# Fitting a nanobody to the surface of RsfS

This site on RsfS, the ribosomal silencing factor of Pseudomonadota, mixes exposed aromatic and aliphatic side chains with charged ones across helices, strands and loops. A binder has to cover the greasy parts while leaving each polar group either a partner or access to water. Every structure here is computed, and every change in binding is a prediction rather than a measurement.

The target sequence: MQAENLVKIVQDVLEERKGQRITTLDVQGKTSFTDYMVLVTGTSDRHLKSLCDYVSEKVKESGFKPLGREGDLGSDWILLDLGDVIVHAMTAQAREFYQLEKLWSVDRPKEIEQATA

The starting nanobody: QVQLQESGGGLVQAGGSLRLSCTTSGFTFPIIAVSWFRQAPGEEREFVGTTNWLGNVTYYADSVKGRFTISRDNAKNTFYLQMNSLKTEDTAVYYCAAEVLRFSRGYPLSMEDYWGQGTQVTVSS

The two are predicted to dock like this:
Amino acid sequence: MQAENLVKIVQDVLEERKGQRITTLDVQGKTSFTDYMVLVTGTSDRHLKSLCDYVSEKVKESGFKPLGREGDLGSDWILLDLGDVIVHAMTAQAREFYQLEKLWSVDRPKEIEQATA
Amino acid sequence: QVQLQESGGGLVQAGGSLRLSCTTSGFTFPIIAVSWFRQAPGEEREFVGTTNWLGNVTYYADSVKGRFTISRDNAKNTFYLQMNSLKTEDTAVYYCAAEVLRFSRGYPLSMEDYWGQGTQVTVSS
Repeated sequence: MQAENLVKIVQDVLEERKGQRITTLDVQGKTSFTDYMVLVTGTSDRHLKSLCDYVSEKVKESGFKPLGREGDLGSDWILLDLGDVIVHAMTAQAREFYQLEKLWSVDRPKEIEQATA
Repeated sequence: QVQLQESGGGLVQAGGSLRLSCTTSGFTFPIIAVSWFRQAPGEEREFVGTTNWLGNVTYYADSVKGRFTISRDNAKNTFYLQMNSLKTEDTAVYYCAAEVLRFSRGYPLSMEDYWGQGTQVTVSS
């Protein structure tokens, strides 16, 4: 499955399941580990899990097996690894704290260069 | 090799100030948060505070809030713990820890913590 098609499936599921602030980062050329990151905000740890569960189910129905997941109920941040796409489901508080969008979204910030070098 | 190195510890009088440094090197995955912990002899490790990778959002334990400040010098790969109004009960070995978002193709992604070796802070009355 092409990464862009996988991103579309993820975005559609997250929107359908009331994910907030859905943001897709193209990280091709900024890291070797994945092509896209999709960030979404949920309202509770149960909502985060639900978002990730629905994405997992939808991609399985499309013939793709998720590679892994970090976090579960009680977490303020769940990561779902789909290979070429990583989904970051976070509470608003965690999203404000970590500010991951800034980590990979700006041209050559010093912090990213130092962290990846 | 991946390293965190604390420095700046020492002996200081109660009411005084001290600034600790946590210098990071050798990381190939992004550091997403840095935290400070402390441990007095015979006691459990105590959370002191944390900051994100930019150094612009911080949280502190109630015992140090208003007295301690975490910051970052982006140019030097260094995070700081500024300790003001020190008390004898602040005497401990202080550790920095880096939370790293690790991606490995073919393996589950993870958040992993890396720890420094610690620096001693002694507050005399």

Numbering runs sequentially along each chain, with no antibody scheme. At the start, the binder's CDR1 and CDR2 gather around the target's helical Phe97 and Tyr98, while CDR3 stretches across target Trp77, Leu79 and Ile86 to Phe33. Each round is compared with the baseline, the best design so far.

## Round 1: T50D and V57Y

With T50D and V57Y together in CDR2, predicted affinity decreases. Both positions still touch target Phe97, and Tyr57 also reaches target Glu96, but binder Tyr59 loses its contact with Phe97. A carboxylate beside that ring may be costly, or the tyrosine may crowd its neighbour; the pair cannot separate these possibilities.

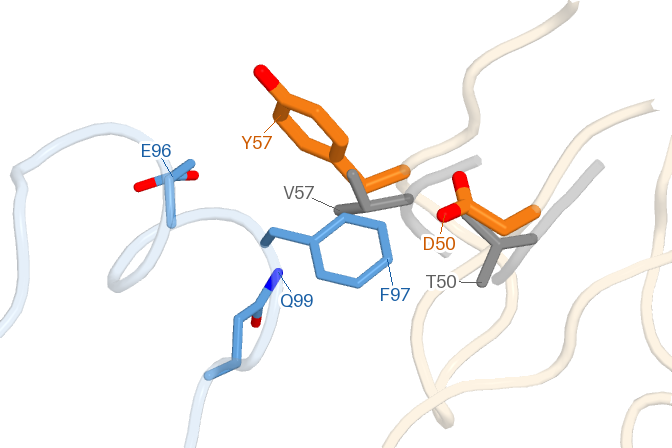
T50D and V57Y near target Glu96, Phe97 and Gln99, with old side chains gray, new ones orange and target residues blue. Here and below, any dashes link polar atoms that lie close in one sampled model; only those that persist from model to model count as bonds in the text.

## Round 2: F103V

F103V in CDR3 leaves predicted affinity about the same. The phenylalanine lies against target Phe33, Met37, Ile86 and Trp104; valine keeps Phe33 and Ile86, while binder Leu109 picks up target Glu70. The full ring seems dispensable, but without a gain the baseline stays.

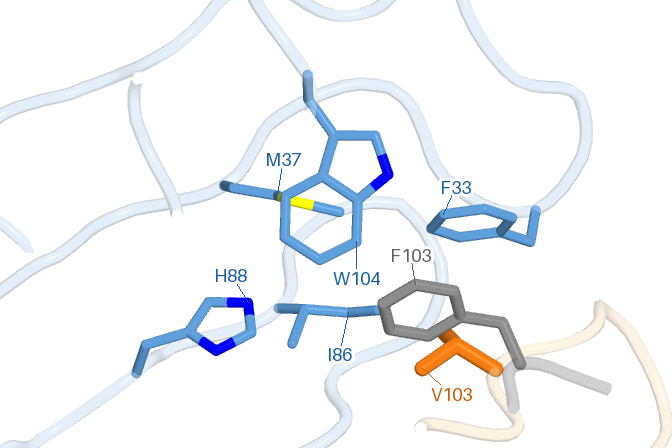
F103V among target Phe33, Met37, Ile86 and Trp104.

## Round 3: T28R

After T28R in CDR1, predicted affinity is essentially unchanged. Threonine grazes Ala115 and Thr116 in the target's tail, and arginine only brushes Ile112 and Thr116 there, which suggests a peripheral position. Binder Leu101 also loses contact with target Trp104. The substitution is not kept.

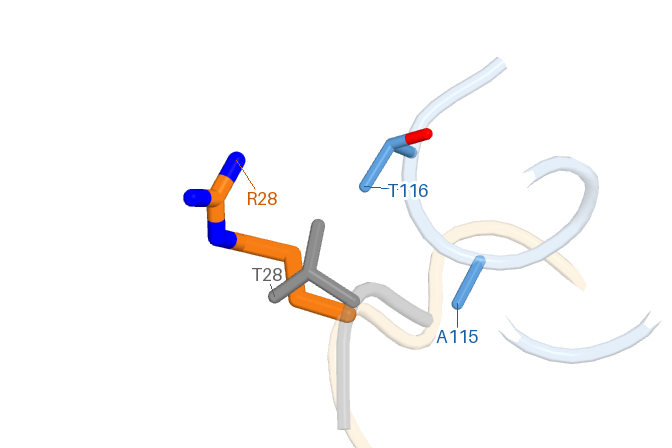
T28R beside target Ala115 and Thr116.

## Round 4: N52D

N52D in CDR2 sharply decreases predicted affinity. Asn52 rests against target Phe97 and hydrogen-bonds to its backbone. Aspartate has nearly the same shape but carries a charge and cannot donate a hydrogen bond. That is a plausible cause, though the variant cannot be placed reliably on the target.

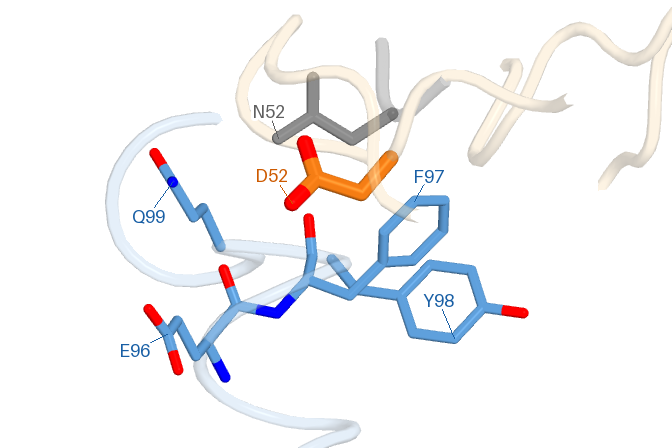
N52D laid onto the baseline pose, near target Phe97, Tyr98 and Gln99.

## Round 5: P30N and N52S

Combining P30N in CDR1 with N52S in CDR2 brings a large decrease in predicted affinity. No trustworthy pose emerges. In the baseline, Pro30 only skims target Leu103, Trp104 and Ala115, so suspicion falls on losing the Asn52 hydrogen bond, although neither substitution is tested alone.

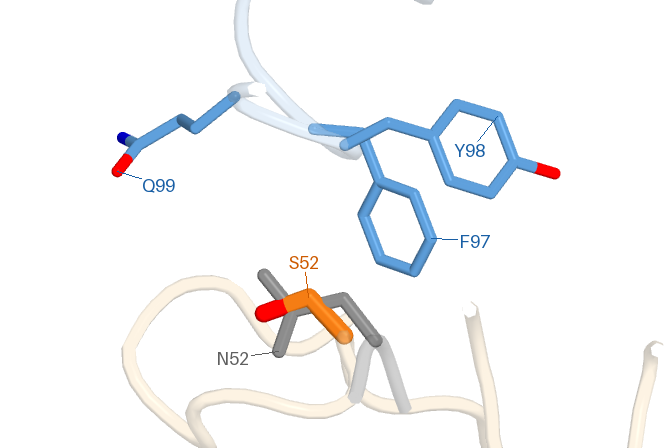
N52S beside target Phe97, Tyr98 and Gln99.

## Round 6: Y59K

With Y59K in CDR2, predicted affinity holds roughly steady. Tyrosine sits against target Phe97, whereas lysine hardly reaches it, and the hydrogen bond from binder Asn56 to target Gln99 disappears. Neither interaction appears essential here. The starting design remains the baseline.

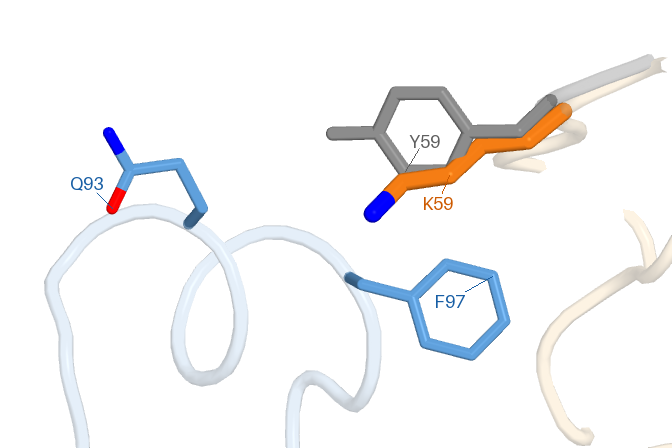
Y59K near target Gln93 and Phe97.

## Round 7: T28I and L109P

With T28I in CDR1 and L109P in CDR3, predicted affinity increases. Ile28 gives up the light touch on the target's tail and finds no lasting partner. Pro109 keeps leucine's contacts with target Leu79 and Asp81 but drops Ile86, and the binder settles into a different pose.

Proline restricts the backbone and may hold CDR3 in a shape that suits the target's strands, but the gain can only be assigned to the pair. Both substitutions enter the baseline.

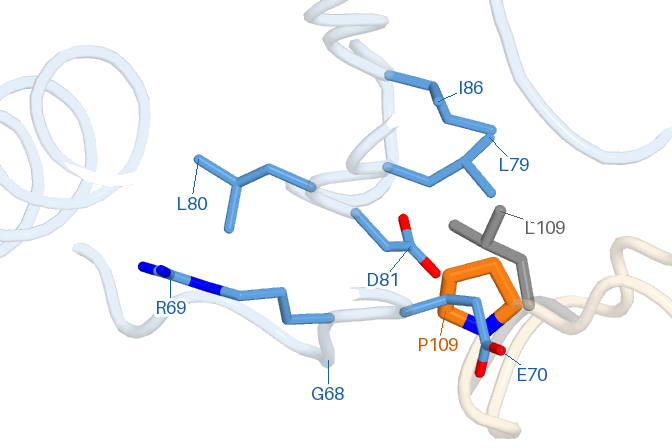
L109P near target Glu70, Leu79, Asp81 and Ile86.

## Round 8: T50Y

T50Y in CDR2 decreases predicted affinity steeply. The small threonine fits directly against target Phe97, and there is probably no room for a tyrosine ring. With the variant's placement uncertain, that crowding remains an inference.

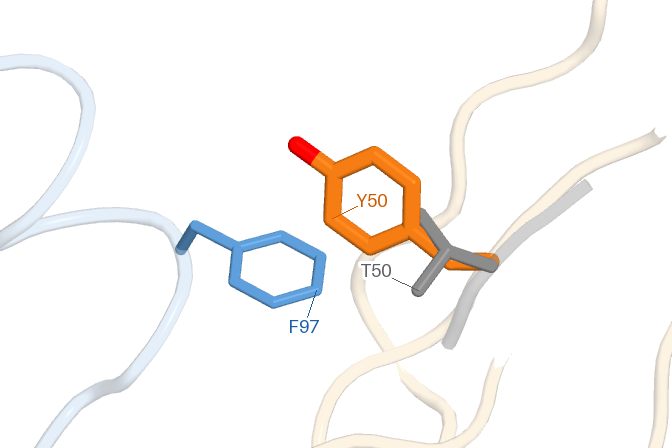
T50Y beside target Phe97.

## Round 9: N56R

On making N56R in CDR2, predicted affinity decreases greatly. Asparagine's hydrogen bond to target Gln99 gives way to a positive charge close to target Lys102. The binder shifts, and its Leu101 loses target Leu79. Since the same hydrogen bond vanishes harmlessly in round 6, charge repulsion is the likelier explanation.

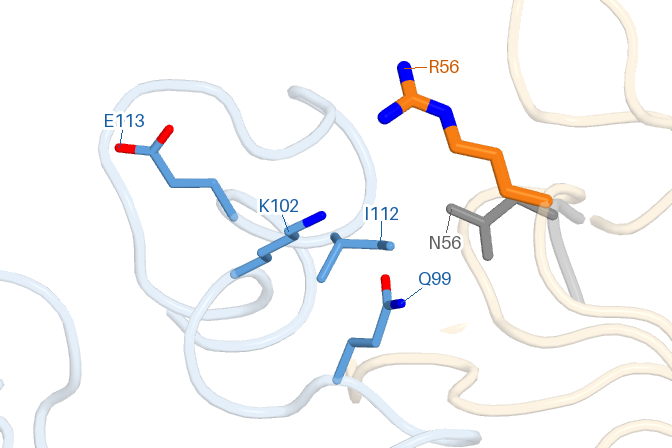
N56R near target Gln99 and Lys102.

## Round 10: T50L

T50L produces a decrease in predicted affinity. Leucine touches target Phe97 just as threonine does, so the contacts do not explain the result. Taken with the aspartate and tyrosine variants, it suggests that this spot suits a small, uncharged side chain.

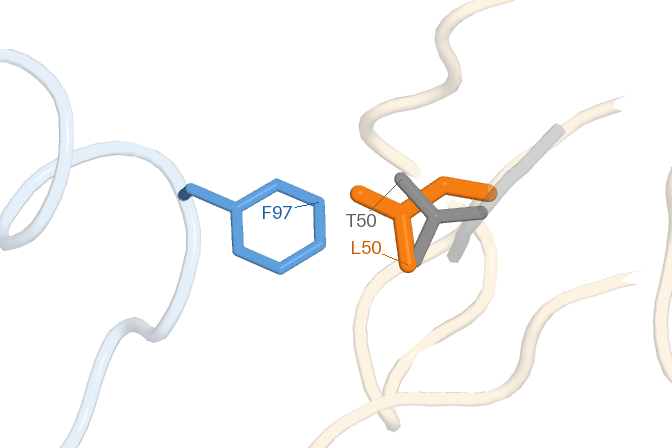
T50L beside target Phe97.

## Round 11: T58R

For T58R in CDR2, the decrease in predicted affinity is large. Thr58 has no regular partner on the target, while arginine forms a salt bridge with target Asp76 and leans on Phe97. However, binder Tyr59 loses target Phe97, and binder Met111 loses target Leu79. The new interactions may come at the expense of the surrounding fit.

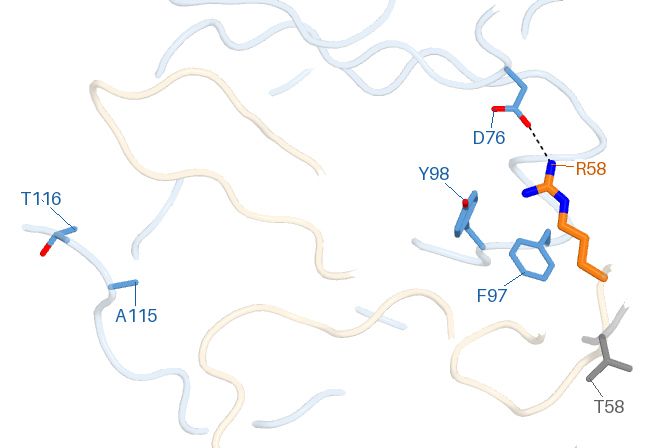
T58R near target Asp76, Phe97 and Tyr98.

## Round 12: F103L

F103L in CDR3 increases predicted affinity. In the current baseline, the phenylalanine contacts target Phe33, Leu79, Ile86, His88 and Trp104. Leucine retains Phe33, Ile86 and Trp104, and binder Arg105 gains a contact with target Ser32.

Leucine may fit this hydrophobic patch more comfortably than a rigid ring while reaching farther than valine, though valine was tried on an earlier baseline. The substitution is carried forward.

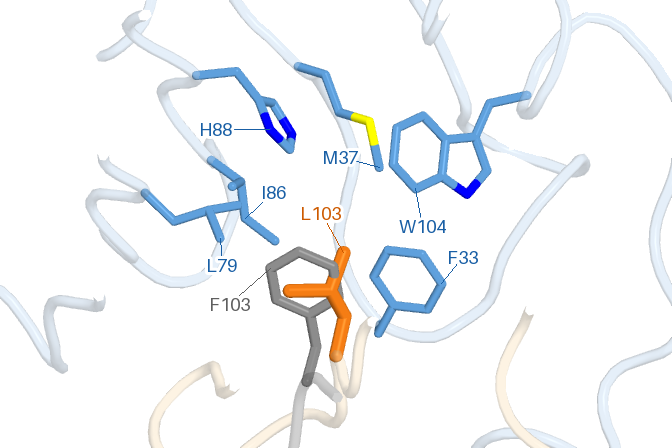
F103L among target Phe33, Leu79, Ile86, His88 and Trp104.

## Round 13: W53R

With W53R in CDR2, predicted affinity decreases. Tryptophan hydrogen-bonds to the backbone of target Tyr98 and lies along target Lys102 and Leu103; arginine keeps only the Leu103 contact. The indole probably suits this spot because it combines a broad nonpolar face with a donor, without bringing positive charge toward the lysine.

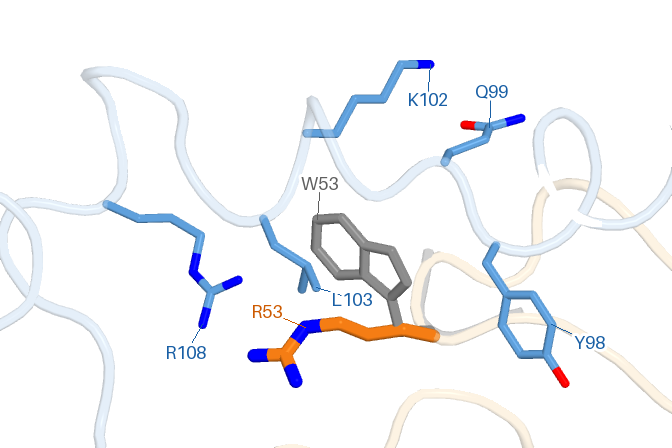
W53R near target Tyr98, Lys102 and Leu103.

## Round 14: N52Q

N52Q causes a steep decrease in predicted affinity. Glutamine preserves the amide but adds a methylene, which may carry it past the position needed to bond with the backbone of target Phe97. The modelled complex is too uncertain to confirm this.

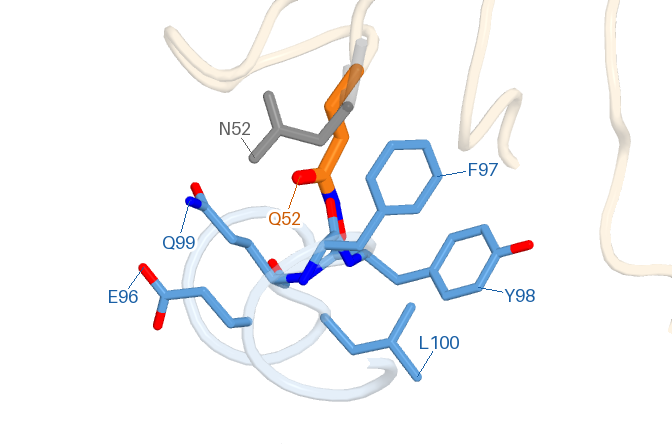
N52Q beside target Glu96, Phe97, Tyr98 and Gln99.

## Round 15: N52I

With N52I, predicted affinity decreases sharply. Isoleucine offers hydrophobic surface to target Phe97 but no side-chain hydrogen bond, and no dependable binding arrangement is found. All the variants at binder position 52 are consistent with a need for a neutral donor of just asparagine's reach.

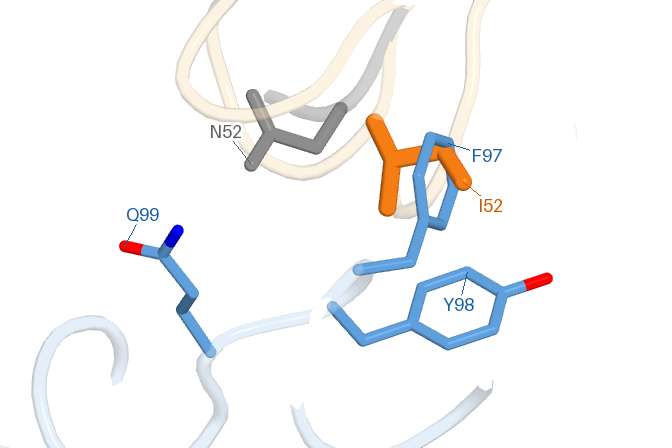
N52I laid onto the baseline pose, near target Phe97, Tyr98 and Gln99.

## Round 16: M111R

M111R in CDR3 gives an increase in predicted affinity. Methionine covers target Trp77 and Leu79. Arginine keeps both and adds a contact with target Glu70, a salt bridge to Asp76 and a hydrogen bond to Tyr98.

Its long stem apparently does methionine's job while its charged tip satisfies the acidic surroundings. Unlike the Asp76 bridge in round 11, this one comes with no contacts lost elsewhere. Arg111 joins the baseline.

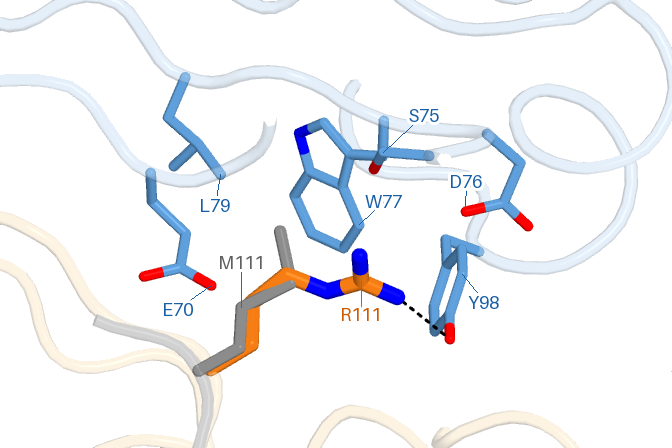
M111R among target Glu70, Asp76, Trp77, Leu79 and Tyr98.

## Round 17: F29L

Following F29L in CDR1, predicted affinity decreases. Phenylalanine makes only glancing contact with target Gln114, as leucine does with target Phe33, yet the pose moves. Binder Arg105 switches its hydrogen bond from the backbone of target Ser32 to that of Phe33 and loses its salt bridge to Asp84, while binder Pro109 leaves target Gly68. Phe29 may support the shape of CDR1 from within, and it stays.

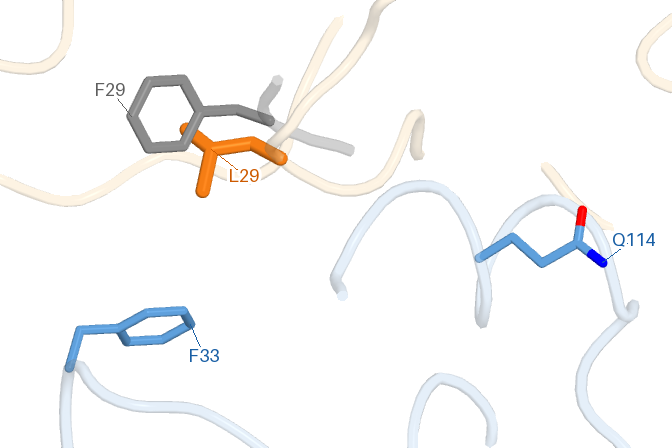
F29L with target Phe33 and Gln114.

## The final design and what the target favors

The best design is the baseline from round 16. It carries T28I, F103L, L109P and M111R, and its predicted affinity is far higher than that of the start, with a confidently modelled interface.

Its sequence: QVQLQESGGGLVQAGGSLRLSCTTSGFIFPIIAVSWFRQAPGEEREFVGTTNWLGNVTYYADSVKGRFTISRDNAKNTFYLQMNSLKTEDTAVYYCAAEVLRLSRGYPPSREDYWGQGTQVTVSS

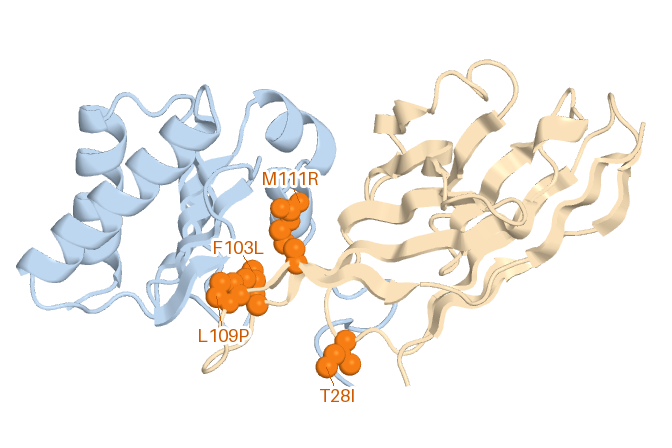
The whole final complex, with the target pale blue, the binder pale orange and the side chains that differ from the start as orange spheres.

Around target Phe97 and Tyr98, the predictions favor a precise fit. The binder supplies Asn52 and Trp53 for hydrogen bonds to the backbone and a small, neutral Thr50 against the Phe97 ring. Its Ile32, Ala33, Val57, Tyr59 and Glu99 complete the enclosure, with position 59 tolerating lysine, and its uncharged Asn56 meets target Gln99.

In CDR3, they favor a medium-sized aliphatic residue at 103 against target Phe33 and Ile86, and an arginine at 111 that covers target Trp77 and Leu79 while pairing with Asp76. Binder Arg105 bridges to target Asp84, and binder Pro109, favored in combination with Ile28, lies over the target's strands.

The predictions argue against replacing binder Asn52, adding bulk at 50, shrinking Phe29, or placing arginine at 53, 56 or 58. Positive charge is favored where it reaches an acidic partner with the neighbouring contacts intact, and disfavored beside target Lys102.